Researcher: The nanobody covers a helical face and neighbouring loops on a CBS domain-containing protein from Bdellovibrionota.

The target sequence is: MTKKIPQIQRYMTTTPVTIGSQESLQSAKSIMSELNIRHLPVVNEGSILGVISARDIDFIQGIRGTDLATQKVKDAMTVEPYIVSAETELAEVCDVMASQKIGSVLVQDNKKLVGIFTWVDALNAMAELMQTRLK

The starting nanobody is: QVQLVESGGGLVQPGGSLRLSCAASGFTIDDYQMYWVRQAPGKGPEWLSHMQANSDIKKYTDSVKGRFTISRDNAKNTLYLQMNSLKPDDTAVYYCVAFLDFPDGPDYWGQGTQVTVSS

Co-folded model of the target and the binder:
Amino acid sequence: MTKKIPQIQRYMTTTPVTIGSQESLQSAKSIMSELNIRHLPVVNEGSILGVISARDIDFIQGIRGTDLATQKVKDAMTVEPYIVSAETELAEVCDVMASQKIGSVLVQDNKKLVGIFTWVDALNAMAELMQTRLK
Amino acid sequence: QVQLVESGGGLVQPGGSLRLSCAASGFTIDDYQMYWVRQAPGKGPEWLSHMQANSDIKKYTDSVKGRFTISRDNAKNTLYLQMNSLKPDDTAVYYCVAFLDFPDGPDYWGQGTQVTVSS
């Protein structure tokens, strides 16, 4: 069989849970904990504004005993996240994540958020590919 | 060896200005989210401002917006905080912090510089 480089849409998390920019860091942390995820796309009325991670929240909380209920997602999120199309090759996305040390990538189709691809997703993809392509 | 060294603190009267510098060595500051954080006596630390990695995007907490300006000189590998219209409530030790959103990525702290605003 031909060994084609998979597209990101094969391994991305589809229809990710999102959060609004005016919501609290406590809400973001609660969603991440409940769903056992570490990254949330930040979306207002269909517009992608950024990405917030568990590490972002832990850093802010560590700076001070900050009341996460009063701190907003917009204040801690990464603006202008790395965004790719669903057809982008997996290897290209992983190369950028590693070289730029970013933990997540947002996936758009027709200007709409369709997925997120995280370093956890990358590890899962590597494990699957090693099991299926090296046997 | 990674190091962050703050300077430019001191005693200043209310309404005055100071410019803090944070010289970094052992890493490239443009690759990190760079923060200014302060800690007043008897209080927890407070983040004030940061610049995103590989970007000119700047953010400020409400208490300093319009008075403080963060900037970066990549050629000198140095972060700055221009503080204007200083108030007694701005009295604190000011820290420079480098942060990455990366699995178990390090965060580096400077030793701090004292800013005192009083008559």

What does that surface offer?

Modeller: Numbering each chain sequentially, the target has a hydrophobic patch at Phe59, Ile60 and Ile63, a polar cluster at Ser53, Arg55 and Asp56, and loops around Val79 and Lys101. All structures and outcomes here are computed predictions, with nothing measured in a laboratory.

Researcher: What does Asp101→Glu do in the binder's CDR3?

Modeller: The modelled interaction gets stronger, and this becomes the working design. Aspartate hydrogen-bonds to target Ser53 but sits near the like-charged Asp56. As the pose shifts, glutamate keeps that bond, adds bonds to target His39 and the Gly103 backbone, and rests against Arg55. Its extra reach probably finds partners while easing repulsion.

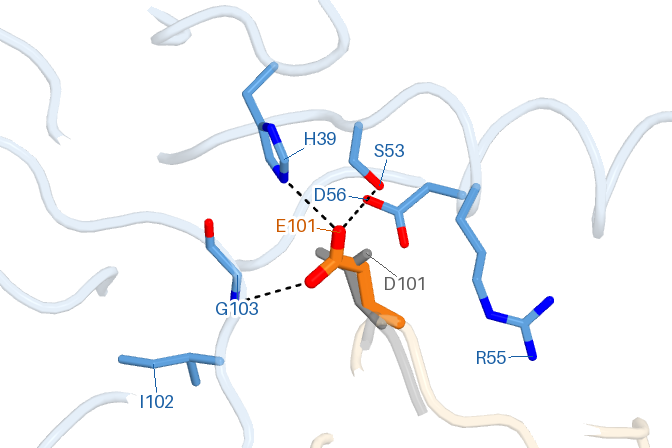
Asp101→Glu is shown with the old side chain gray, the new one orange, and target residues including His39, Ser53 and Asp56 blue. The close-ups each come from a single predicted structure, whose polar contacts are dashed; a bond that most other predictions lack is treated as absent in the text.

Researcher: And Leu100→Asp, next door?

Modeller: The predicted interaction is much weaker, so leucine stays. Its backbone bonds to target Arg55, while the variant has no reliable pose to inspect. A second acid beside binder Glu101 may be unwelcome.

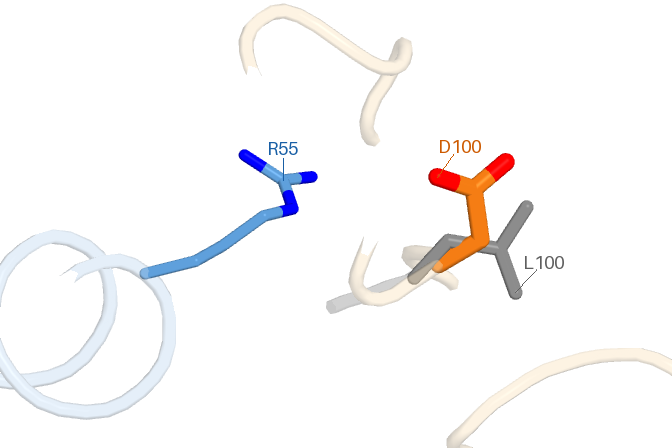
Leu100→Asp appears with target Arg55.

Researcher: What about Phe99→Pro?

Modeller: That weakens the modelled interaction and is dropped. Phenylalanine lies against target Arg55 and Phe59. The variant cannot be placed with confidence, but proline plausibly sacrifices that packing and constrains the loop.

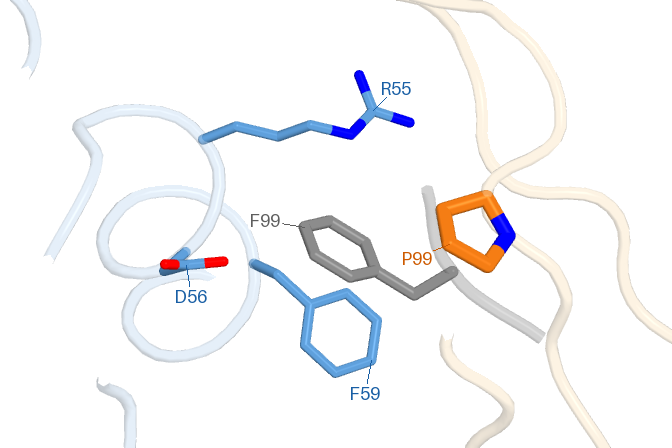
Phe99→Pro is drawn with target Arg55, Asp56 and Phe59.

Researcher: How does Phe102→Ile fare, further along CDR3?

Modeller: The computed interaction weakens, so phenylalanine remains. Its ring contacts target Ile102, Gly103 and Trp119. In a shifted pose, the replacement meets target Lys101 and Ile102 and bonds to Arg55 through its backbone, leaving Trp119 to binder Pro103. A flat ring seems to fit better here.

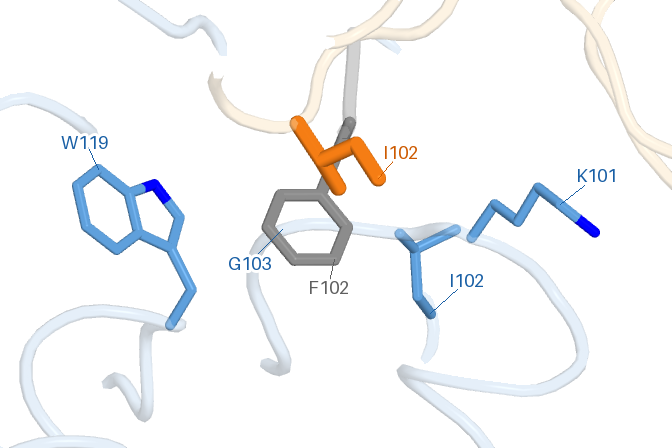
Phe102→Ile is shown with target Lys101, Ile102, Gly103 and Trp119.

Researcher: And Phe102→Tyr?

Modeller: Again the modelled interaction is weaker, and phenylalanine stays. Its contacts around target Trp119 give way to an uncertain pose. Tyrosine adds only a hydroxyl, which may lack room or a partner.

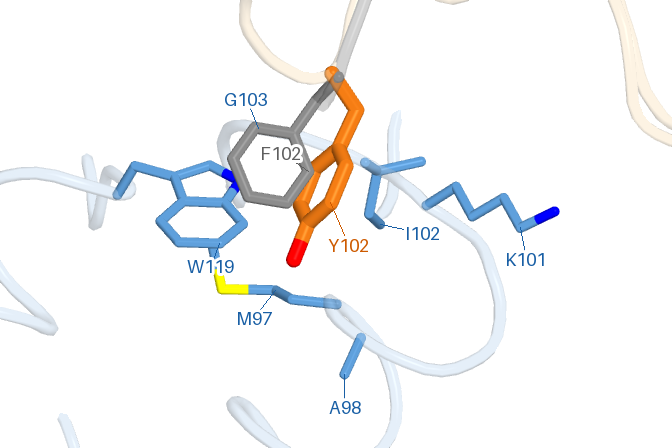
Phe102→Tyr appears with target residues including Met97, Ala98 and Trp119.

Researcher: What happens with Val97→Met, at the base of CDR3?

Modeller: The predicted interaction loses strength, so valine is retained. It touches target Phe59, and the longer methionine might crowd that spot, though no dependable pose confirms this.

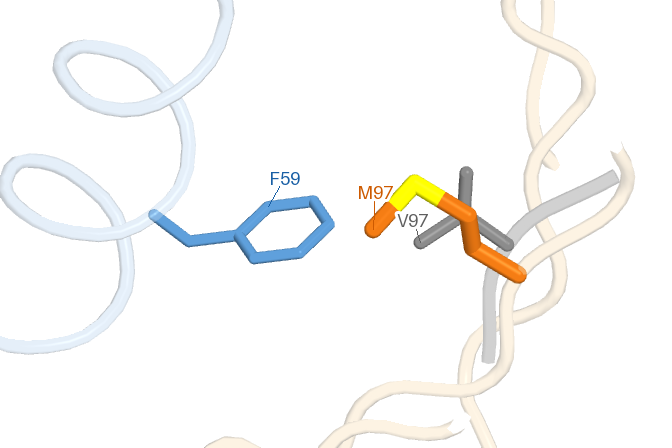
Val97→Met is drawn with target Phe59.

Researcher: What does Tyr35→Trp do in CDR1?

Modeller: It strengthens the modelled interaction and joins the working design. Tyrosine contacts target Phe59, whereas tryptophan also reaches Ile60, probably covering the hydrophobic patch more fully. Elsewhere, binder Trp47 gains a hydrogen bond to target Gln71, and binder His50 and Lys59 gain bonds to the target backbone.

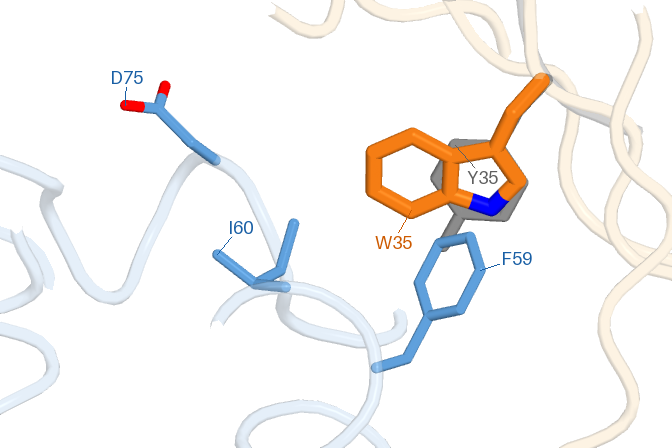
Tyr35→Trp is shown with target Phe59, Ile60 and Asp75.

Researcher: And Phe99→Tyr, back in CDR3?

Modeller: The computed interaction grows stronger, so tyrosine is kept. The ring still lies against target Arg55 and Phe59, and the residue now hydrogen-bonds to Asp56 and the backbones of Arg55 and Asp56. A hydroxyl-bearing ring appears to suit this boundary between polar and hydrophobic surfaces.

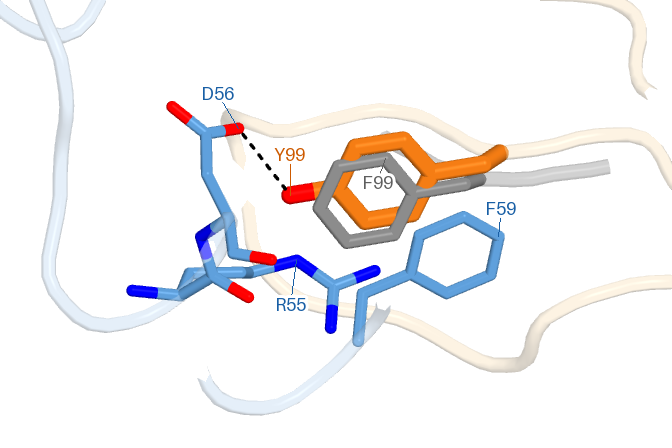
Phe99→Tyr appears with target Arg55, Asp56 and Phe59.

Researcher: How about Leu100→Lys + Phe102→Leu + Pro103→Gln + Asp104→Arg?

Modeller: This step greatly weakens the modelled interaction and is discarded. The original CDR3 residues contact the target's Lys101 loop and Trp119, and binder Asp104 forms a salt bridge with target Arg55. The variant's placement is uncertain. Added positive charge may repel target Arg55 and Lys101, but no single replacement can be blamed.

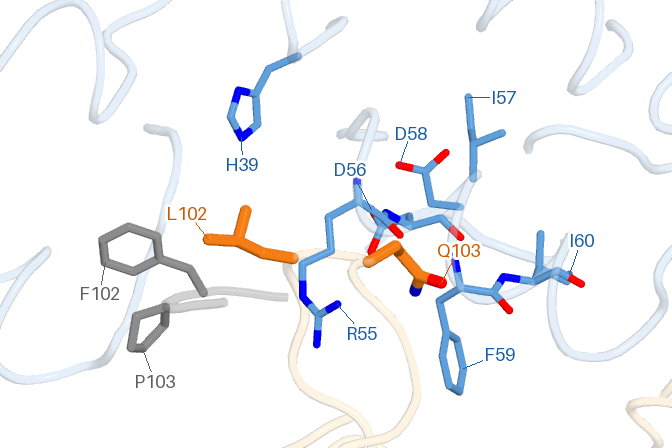
Phe102→Leu + Pro103→Gln is shown with the variant laid onto the earlier pose, alongside target residues including His39, Arg55 and Phe59.

Researcher: What comes of Glu101→Tyr?

Modeller: A far weaker predicted interaction, so glutamate stays. It hydrogen-bonds to target His39 and Ser53, while the tyrosine variant yields no trustworthy pose. A bulky, neutral ring probably fits this polar site poorly.

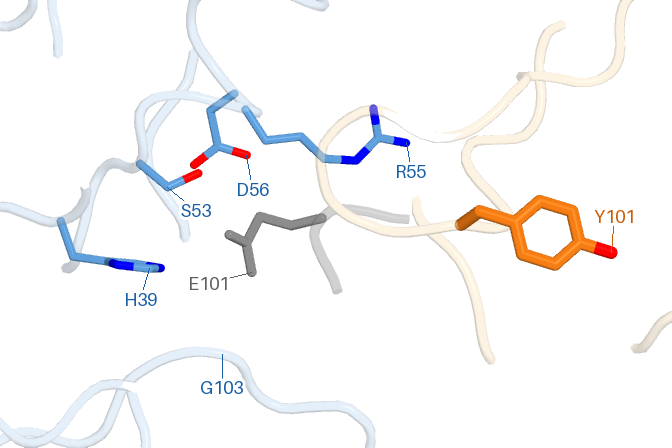
Glu101→Tyr is overlaid on the earlier pose, with target residues including His39, Ser53 and Arg55.

Researcher: And Asp104→Tyr?

Modeller: The modelled interaction gets weaker, leaving the working design unchanged. Tyrosine touches target Arg55 and Arg38 and hydrogen-bonds to the latter, but the Arg55 salt bridge disappears. Binder Trp35 also loses target Ile60. The new contacts apparently fail to repay the losses.

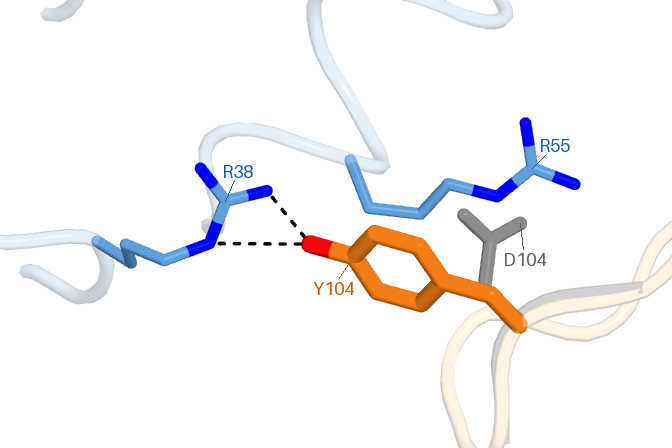
Asp104→Tyr is drawn with target Arg38 and Arg55.

Researcher: What does His50→Asn + Lys59→Tyr do in CDR2?

Modeller: The computed interaction weakens sharply, and neither is kept. Histidine bonds to the target backbone at Asp75, and lysine at Lys74 and Met77. Neither replacement holds a steady contact, and binder Gln52 loses target Thr78 and Val79, suggesting that this whole edge loosens.

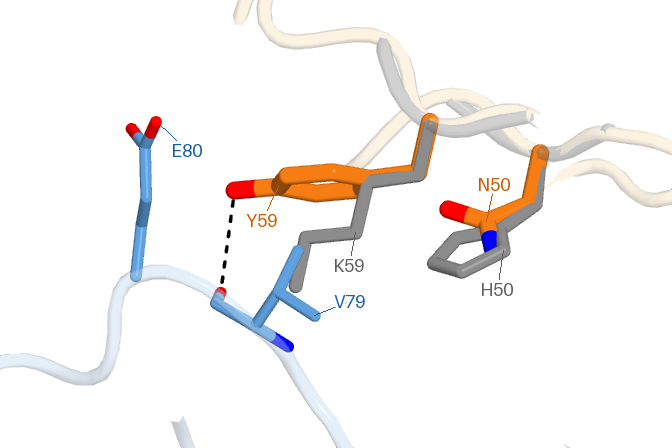
His50→Asn + Lys59→Tyr appears with target Val79 and Glu80, with the old binder laid onto the new pose.

Researcher: And Ile57→Val + Leu100→Met?

Modeller: Together they strengthen the modelled interaction, and both carry forward. In CDR2, valine keeps target Val79 but loses Glu80. Methionine touches target Lys101 as leucine does, without the backbone bond to Arg55. These contacts do not explain the gain.

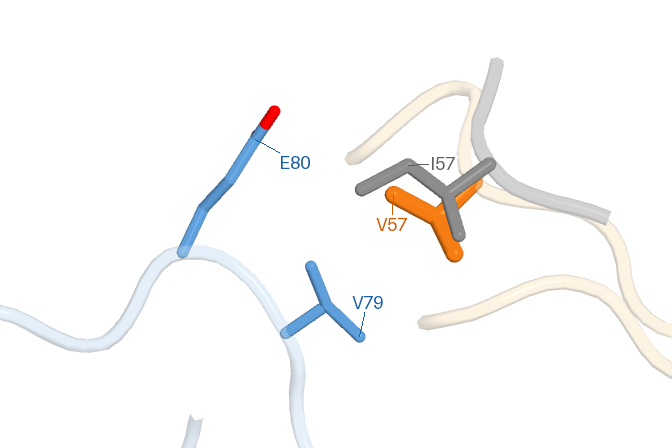
Ile57→Val is shown with target Val79 and Glu80.

Researcher: What about Ile29→Phe + His50→Asn + Asp56→Asn + Asp104→Ala?

Modeller: The predicted interaction gets stronger, and the whole set enters the working design. Binder positions 29 in CDR1 and 56 in CDR2 make no lasting contact before or after. Asn50 only grazes target Asp75, losing histidine's bond, and Ala104 trades the salt bridge for simple contact with target Arg55. The cause of the gain is unclear, but that bridge is evidently dispensable in this combination.

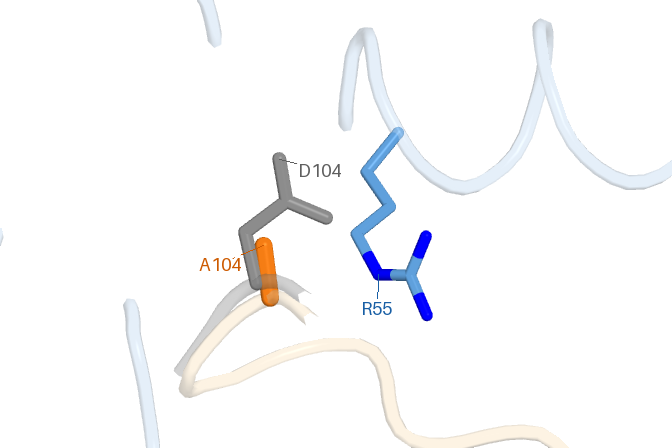
Asp104→Ala is drawn with target Arg55.

Researcher: How does Asp31→Thr + Lys59→Tyr + Phe102→Met + Gly105→Tyr fare?

Modeller: The modelled interaction becomes much weaker, so this step is dropped. In CDR1, threonine loses aspartate's salt bridge to target Lys101. Binder Tyr59 bonds to target Asp75 instead of the Met77 backbone, while binder Met102 and Tyr105 retain their predecessors' contacts. Lys59→Tyr features in both this large loss and the earlier CDR2 one, which makes it suspect without isolating it.

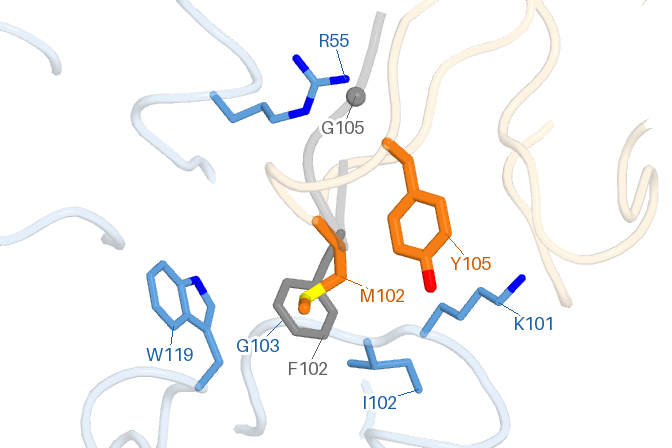
Phe102→Met + Gly105→Tyr appears with target residues including Arg55, Lys101 and Trp119.

Researcher: Which design is best overall?

Modeller: The working design, whose modelled interaction is far stronger than the starting one. It carries Ile29→Phe + Tyr35→Trp + His50→Asn + Asp56→Asn + Ile57→Val + Phe99→Tyr + Leu100→Met + Asp101→Glu + Asp104→Ala.

Its sequence is: QVQLVESGGGLVQPGGSLRLSCAASGFTFDDYQMWWVRQAPGKGPEWLSNMQANSNVKKYTDSVKGRFTISRDNAKNTLYLQMNSLKPDDTAVYYCVAYMEFPAGPDYWGQGTQVTVSS

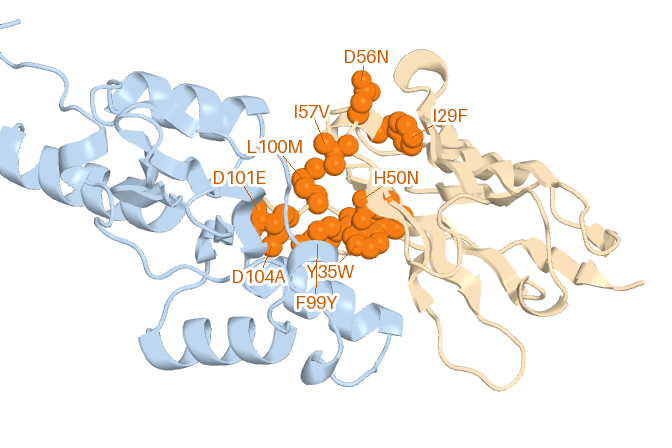
The final complex shows the target in pale blue, the binder in pale orange, and side chains that differ from the start as orange spheres.

Researcher: What does this target want from a binder?

Modeller: The predictions favor hydrophobic cover over target Phe59, Ile60 and Ile63, supplied by binder Trp35, a compact Val97, and framework Val37, Pro45 and Trp47. At the target's polar cluster, they favor the binder's hydroxyl-bearing Tyr99 and long, acidic Glu101, with the CDR3 backbone and Asp107 engaging target Arg55. Binder Phe102 offers a plain aromatic ring to target Trp119. Around the edges, binder Gln52 and Lys59 bond to the target backbone, and Asp31 pairs with target Lys101, though their individual value is untested.

The predictions argue against binder Met97, Pro99, Asp100, Tyr101, Ile102, Tyr102 and Tyr104. Less certainly, because the evidence comes from combined replacements, they also discourage Tyr59 and extra positive charge in CDR3.